The starting design is a helical minibinder of 94 residues: GRNRRRRRRNRRRARRLQREYRDLLRRAREYLENNPDDDDFEIQAFVFERRFNRLSNRLEDVPSDSDEAEEILNEMEKAIEYFLPEFQPRLDAQ

Its target is the RutC family protein HI_1627 from Haemophilus influenzae: MTIQRILPSARLSEVSIHNNLAYFAGQVPELTIEQNAYEQTKEVLGLIDKLLAKIGSNKSNILTAQIFLADMKDYAQLNQAWDEWVDHVSPPSRATVEAKLADPHWKVEIVIIATC

The predicted pose of the binder on its target:
């Protein structure tokens, strides 16, 4: 089967789909970049929800989430937003690590793989 | 009717925002050609381009007289308003 590209640009596709698996580009805050990690995570999770809906999927179909935090001190704020959002019946696999992110305003970046 | 006026208003707003976007992106690319080591600005320009394109694509998927279209237009305008203060000093320095 061929690879479907969702919202492709010159440098990346927001989602690549093959064999009913959707691989997402890292999602980052866009409007909350001066706000704390809780607000930035809420925005990022909202962007993920919108992309999932675009491909006919939803949060219960997320297989894994790789979370990058600019600073591990934000772990509690990340989890506050996450726990409010996640499907507690069908939570994804998850890993959270510290990493220097490409924009110093970003406190969080989340990469998911989901079924569709 | 009221929906026809709303549709016309939103289409005009979308065209204005697209023109502002294209002009800003063109100028940002010209700046980066002359300042290839400004990594912070390259990231900001890429983030702006990605954000605006995602919103523009969503706008095409909704009725132009909907509340959803107006929300998307508001976000497109905010994306420009956020980008300008970081970008304008670099443009003025050219």
């Amino acid at each position: 089967m061929t690879i479907q590209r969702i919202l492709p640009s010159a440098r990346l596709s927001e989602v690549s789909i093959h064999n009913n698996l959707a691989y997402f580009a890292g999602q980052v805050p866009e409007l909350t970049i001066e706000q704390n990690a809780y607000e930035q995570t809420k925005e990022v999770l909202g962007l993920i929800d919108k992309l999932l809906a675009k491909i006919g999927s939803n949060k219960s179909n997320i297989l894994t989430a790789q979370i990058f935090l600019a600073d591990m001190k934000d772990y509690a704020q990340l989890n506050q937003a996450w726990d409010e959002w996640v499907d507690h019946v069908s939570p994804p696999s998850r890993a959270t690590v510290e990493a220097k992110l490409a924009d110093p305003h970003w406190k969080v970046e989340i990469v998911i793989i989901a079924t569709c | 009717g009221r929906n026809r006026r709303r549709r016309r208003r939103n289409r005009r707003r979308a065209r204005r925002l697209q023109r502002e976007y294209r002009d800003l992106l063109r100028r940002a690319r010209e700046y980066l050609e002359n300042n290839p080591d400004d990594d912070d600005f390259e990231i900001q320009a890429f983030v702006f381009e990605r954000r605006f394109n995602r919103l523009s694509n969503r706008l095409e998927d909704v009725p132009s007289d909907s509340d959803e279209a107006e929300e998307i237009l508001n976000e497109m305008e905010k994306a420009i308003e956020y980008f300008l203060p970081e970008f304008q000093p670099r443009l003025d320095a050219q």

All structures here are computed, and every binding outcome is inferred from them rather than measured.

The binder's second helix supplies most of the interface. E42 pairs with target R11, while I43, F46 and V47 rest against target A102, R11/L12 and W106, respectively. R50, R51 and R54 form salt bridges around target E14 and E30. Farther along, N57 touches target L7, R58 lies against target K50, and D61 pairs with target K54. From the third helix, E75 and Y82 reach target L31 and I33.

## Mutant 1

Q: Binder F46 touches target R11 and L12, R51 meets target E30 and L31, and R58 adjoins target K50. What follows from F to D at position 46, R to L at 51 and R to H at 58?

A: The mutant is a poorer predicted binder, so the start remains the working design. It cannot be placed reliably on the target. Lost aromatic packing or a lost salt bridge could contribute.

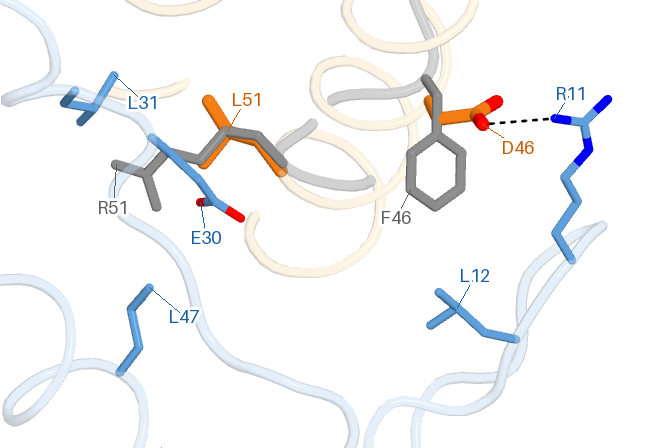
Substitutions R to L at 51 and F to D at 46 (old side chains gray, new orange), with target R11, L12, E30 and L31 in blue. Dashes in these pictures mark polar contacts in a single prediction; the text follows the consensus of the predictions, so the two can differ.

## Mutant 2

Q: Binder F52 has no lasting contact, R58 adjoins target K50, and Y82 touches target I33. What about F to M at position 52, R to H at 58 and Y to R at 82?

A: Predicted affinity is higher, and all three enter the working design. R82 keeps the contact with target I33 and pairs with target E34, while H58 only grazes target E30. The new charge pair is a plausible cause, though it is not isolated.

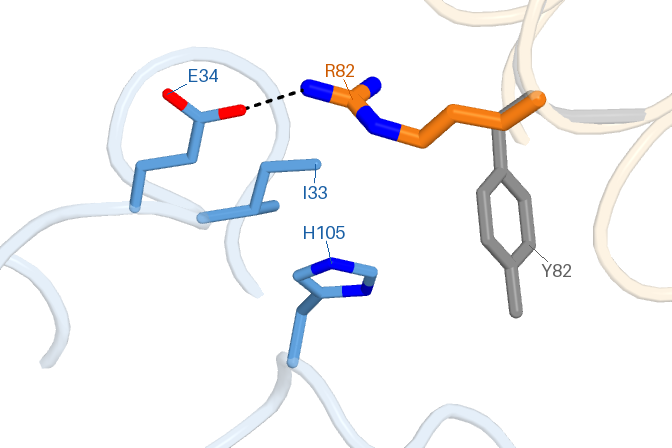
Y to R at 82 near target I33, E34 and H105, with the old binder overlaid on the new pose.

## Mutant 3

Q: Binder I43 touches target A102, while R13 and E60 lack steady partners. How do R to E at position 13, I to Q at 43 and E to A at 60 fare?

A: They are predicted to be neutral and are not kept. Q43 only brushes target A102. Binder R51 gains a salt bridge to target D103 as R54 loses one to target E14, perhaps an even trade.

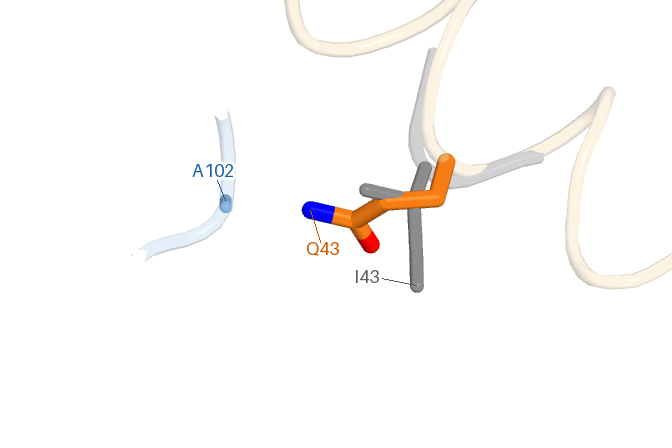
I to Q at 43 beside target A102.

## Mutant 4

Q: Binder E75 lies against target L31. What does E to V at position 75 do?

A: It is predicted to be beneficial and is carried forward. V75 still touches target L31, and binder R82 shifts from target I33 to H105. A nonpolar side chain probably suits the leucine better than a carboxylate, which is costly to shield from water.

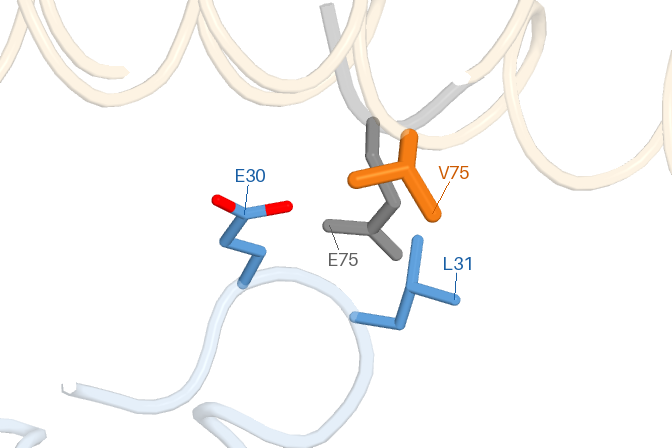
E to V at 75 beside target E30 and L31.

## Mutant 5

Q: Binder R50 bonds to target E14 and G26, R54 to target E14, Q27 and E30, and R82 to target E34. What comes of R to N at position 50, R to Y at 54 and R to L at 82?

A: Predicted affinity is far lower, and no dependable binding arrangement emerges. Removing these positive charges together probably leaves the target's glutamates short of partners.

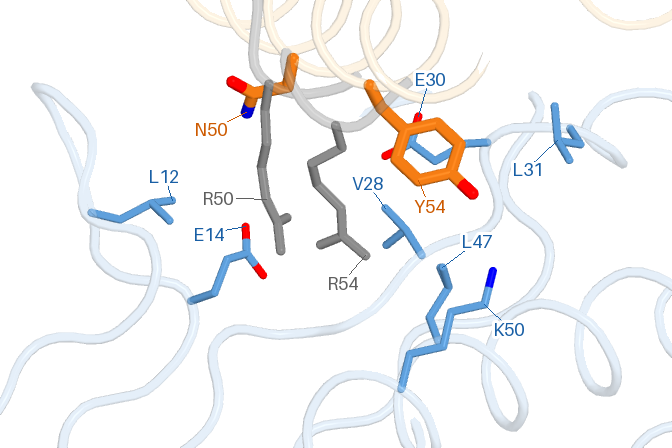
R to Y at 54 and R to N at 50, with target residues including E14, V28 and E30.

## Mutant 6

Q: Binder I43 touches target A102, H58 hydrogen-bonds to target K50, and R82 meets target E34 and H105. What about I to L at position 43, H to R at 58 and R to Y at 82?

A: Predicted affinity is about the same, and the working design stands. L43 still touches target A102. R58 pairs with target E30 and E43, while Y82 touches target H105 but forms no salt bridge. A gain at 58 may cancel a loss at 82.

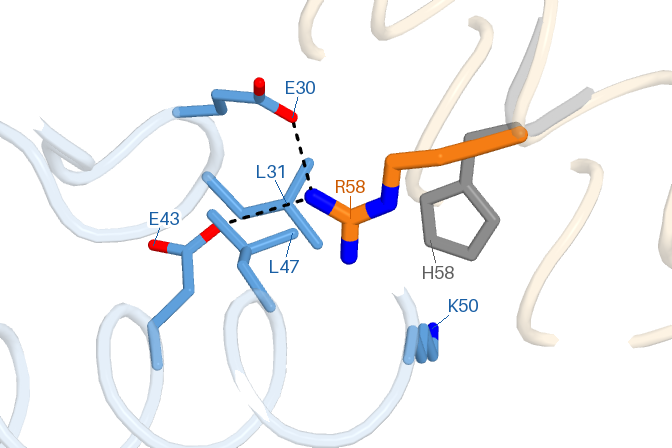
H to R at 58 among target E30, L31, E43, L47 and K50.

## Mutant 7

Q: Binder I43 touches target A102, F46 covers target R11 and L12, and R50 bonds to target E14 and G26. How do I to M at position 43, F to D at 46 and R to Y at 50 fare?

A: The set is predicted to be deleterious. M43 grazes target A102, and D46 replaces binder E42 as the partner of target R11. Y50 rests against target V28 and W106 without the arginine's salt bridge or backbone hydrogen bond, a likely cost.

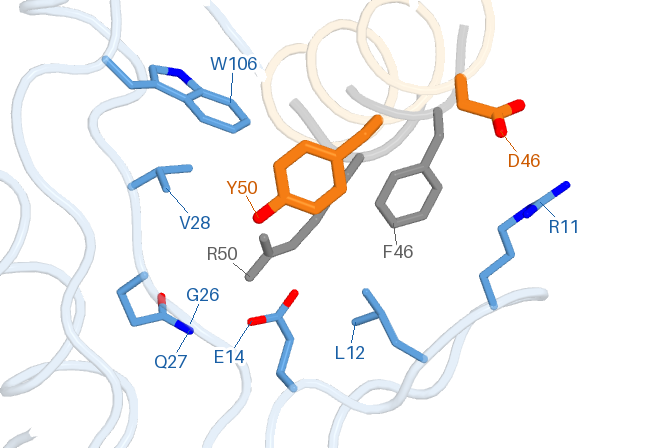
R to Y at 50 and F to D at 46, with target residues including R11, E14, G26, V28 and W106.

## Mutant 8

Q: Binder R51 meets target E30 and I33, R54 bonds to target E14, Q27 and E30, and H58 to target K50. What follows from R to G at position 51, R to Q at 54 and H to R at 58?

A: This is a poorer predicted binder. G51 loses contact, and Q54 hydrogen-bonds to target E30 without forming salt bridges. R58 pairs with target E30 and E43, apparently too little compensation. Glycine may also loosen the helix.

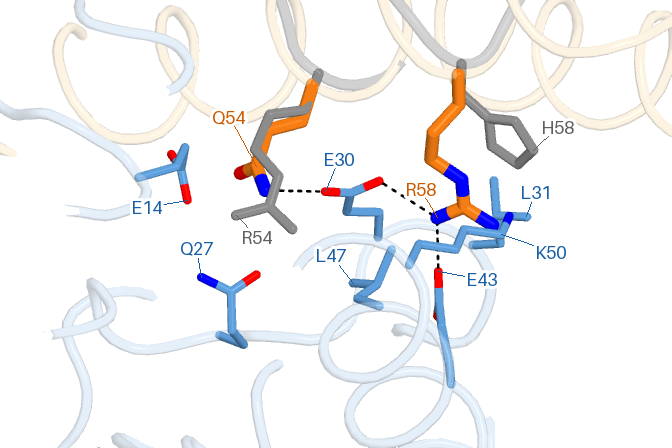
R to Q at 54 and H to R at 58, with target residues including E14, Q27, E30 and E43.

## Mutant 9

Q: Binder L55 grazes target E30 and L31, H58 bonds to target K50, and V75 touches target L31. What about L to K at position 55, H to W at 58 and V to F at 75?

A: Predicted affinity is lower. K55 pairs with target E30 but approaches the positive target K50. W58 lies against target L47 and K50, and F75 against target L31. Repulsion or added bulk may be responsible, as binder R54 loses its packing against target E14 and E30.

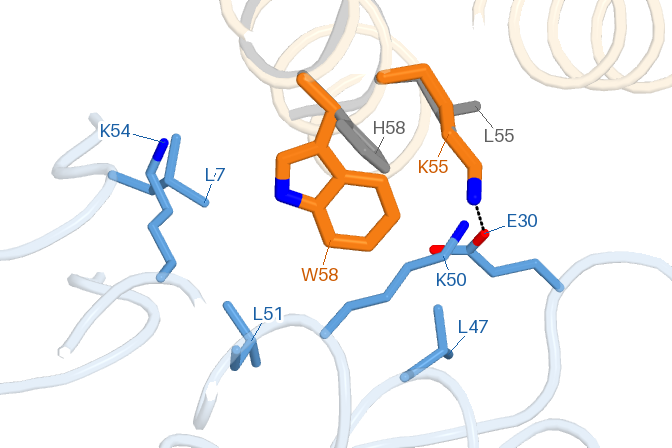
H to W at 58 and L to K at 55 near target E30, L47 and K50, with the old binder overlaid on the new pose.

## Mutant 10

Q: Binder I43 touches target A102. Does I to V at position 43 matter?

A: The substitution is predicted to be neutral and is not kept. V43 also reaches target A102, so isoleucine's extra carbon seems dispensable.

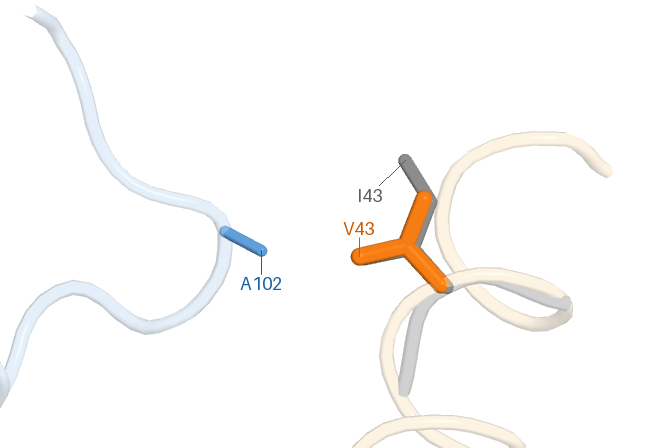
I to V at 43 beside target A102.

## Mutant 11

Q: Binder I43 touches target A102, H58 bonds to target K50, and N74 has no steady partner. What comes of I to L at position 43, H to R at 58 and N to D at 74?

A: The mutant is a slightly better predicted binder and becomes the working design. L43 keeps its contact, and D74 makes no lasting one. R58 pairs with target E30 and E43 and lies along target L31 and L47, which probably outweighs repulsion from target K50. Unlike mutant 6, this one retains binder R82.

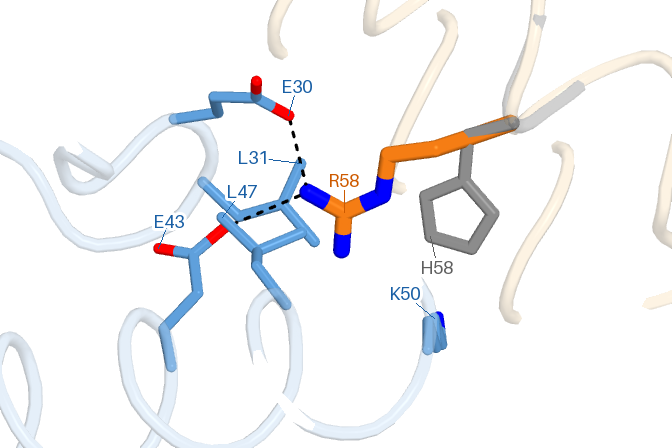
H to R at 58 with target E30, L31, E43, L47 and K50.

## Mutant 12

Q: Binder Q44 has no steady partner, R54 bonds to target E14, Q27 and E30, and V75 touches target L31. How do Q to P at position 44, R to Q at 54 and V to A at 75 fare?

A: They are predicted to be strongly deleterious, leaving the binder's placement uncertain. Proline lacks the backbone hydrogen that helices rely on and may distort the second helix. Losing R54 could add to the damage.

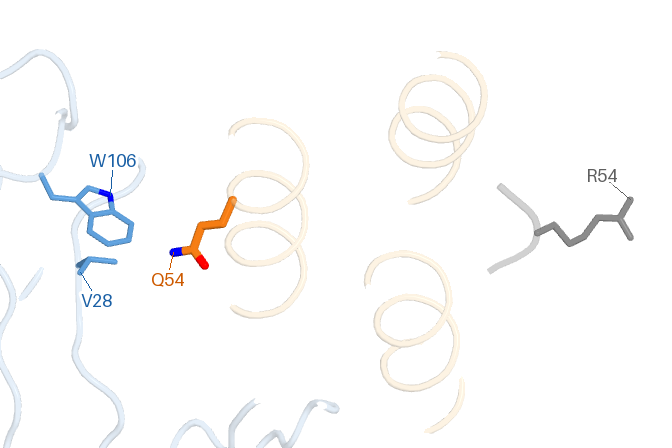
R to Q at 54 with target V28 and W106, the old binder overlaid on the new pose.

## Mutant 13

Q: Binder E42 forms a salt bridge with target R11. What does E to Q at position 42 do?

A: Predicted affinity hardly moves, and E42 stays. Q42 only brushes target R11, suggesting that this salt bridge adds little, perhaps because water competes for both charges.

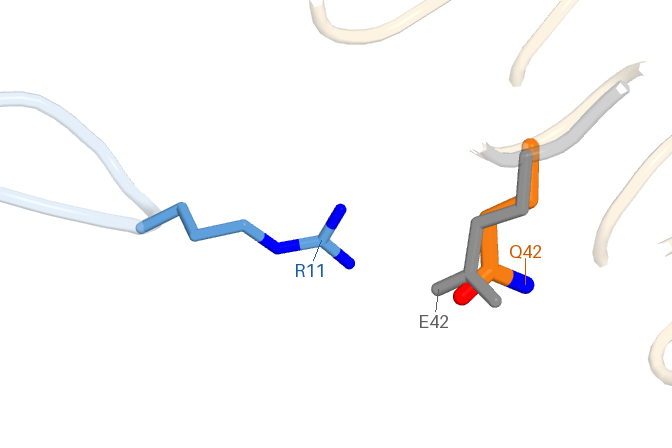
E to Q at 42 beside target R11.

## Mutant 14

Q: Binder R58 pairs with target E30 and E43 and touches target L31 and L47. What about R to H at position 58?

A: The result is a poorer predicted binder. H58 hydrogen-bonds to target K50 but gives up the salt bridges and packing, probably because it is shorter and mostly uncharged. Mutant 2 may therefore have improved despite this substitution.

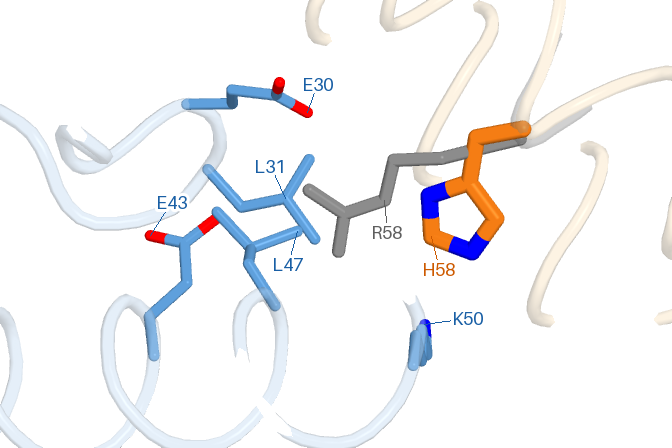
R to H at 58 among target E30, L31, E43, L47 and K50.

## Mutant 15

Q: Binder Q44 and N53 lack lasting contacts, and V75 touches target L31. What follows from Q to P at position 44, N to T at 53 and V to A at 75?

A: Predicted affinity is far lower, with no trustworthy placement. R54 is retained this time, so suspicion falls on the substitutions shared with mutant 12, especially the proline within a helix.

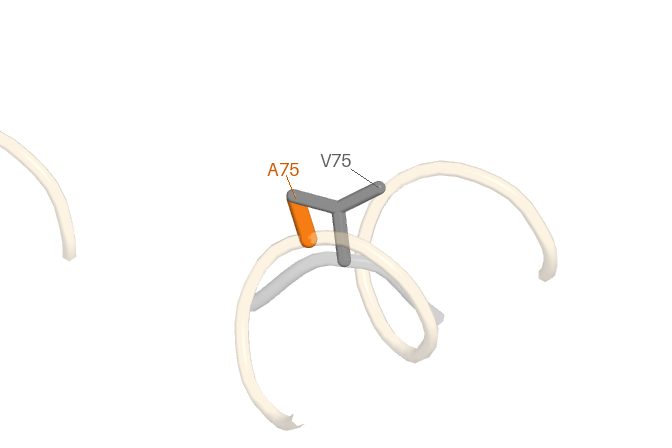
V to A at 75, with the old binder overlaid on the new pose and no target residues drawn.

## Mutant 16

Q: Binder F46 covers target R11 and L12, while V75 touches target L31 and E71 grazes it. How do F to D at position 46, E to R at 71 and V to A at 75 fare?

A: Together they are predicted to be neutral and are not kept. D46 pairs with target R11, while R71 and A75 only brush target L31. Binder I72 now touches target L31 and binder E68 pairs with target K50, possibly compensating. Tolerance of A75 here further implicates the proline in mutants 12 and 15.

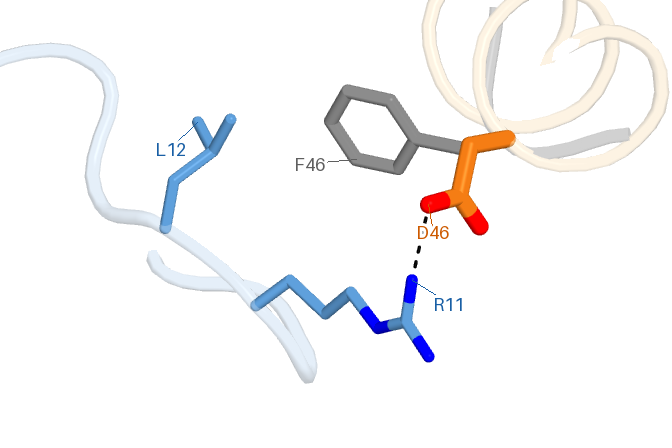
F to D at 46 beside target R11 and L12.

## Mutant 17

Q: Binder L43 touches target A102, S56 has no steady partner, and R82 pairs with target E34. What about L to I at position 43, S to A at 56 and R to Y at 82?

A: The combination is predicted to be deleterious. I43 keeps its contact, and A56 gains none. Y82 touches and hydrogen-bonds to target E34, probably a weaker replacement for the salt bridge, in line with mutants 2 and 6.

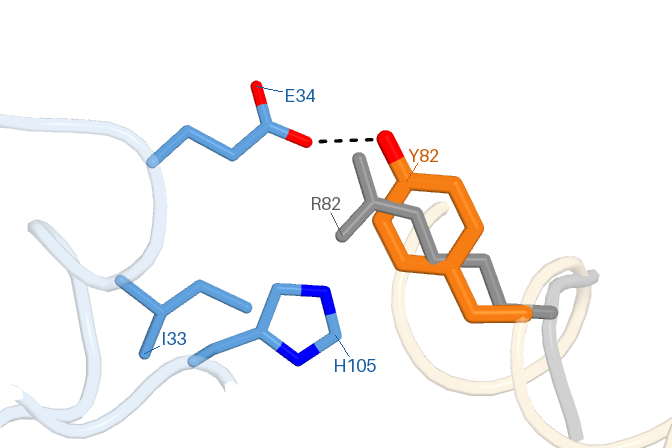
R to Y at 82 near target I33, E34 and H105.

## Mutant 18

Q: Binder L43 touches target A102. What does L to Q at position 43 do?

A: Predicted affinity is essentially unchanged, and L43 stays. Q43 also rests against target A102, so this contact seems not to need a strongly hydrophobic residue.

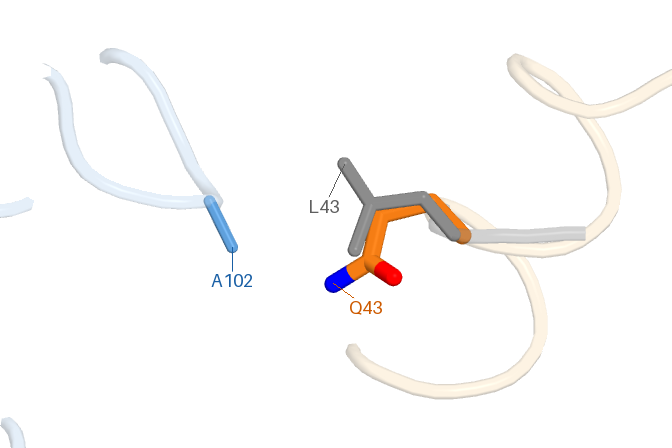
L to Q at 43 beside target A102.

## What the target wants

The best design overall is mutant 11: GRNRRRRRRNRRRARRLQREYRDLLRRAREYLENNPDDDDFELQAFVFERRMNRLSNRLEDVPSDSDEAEEILDVMEKAIERFLPEFQPRLDAQ

It differs from the start by L43, M52, D74, V75 and R82. It is a far better predicted binder, although its modelled interface is only moderately confident.

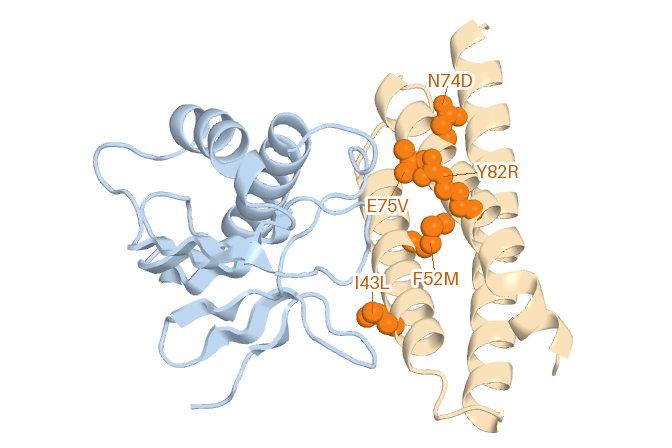
The final complex, with the target pale blue, the binder pale orange and the substituted side chains as orange spheres.

The predictions favor long, positive side chains facing the target's glutamates. Binder R58, spanning target E30 and E43, is supported by a single substitution. Combined substitutions point to R50 and R54 around target E14 and E30, R51 at the backbone of target E30, and R82 beside target E34. Against target L31, the compact, nonpolar V75 is favored over glutamate.

Binder F46 and V47 add packing against target L12 and W106, though aspartate at 46 is tolerated in one combination. Position 43 accepts isoleucine, leucine, valine or glutamine, and position 42 does not need its charge. The predictions argue against stripping away the interface arginines, against adding bulk and charge together at 55, 58 and 75, and probably against proline in the main binding helix, even at a position with no steady target contact.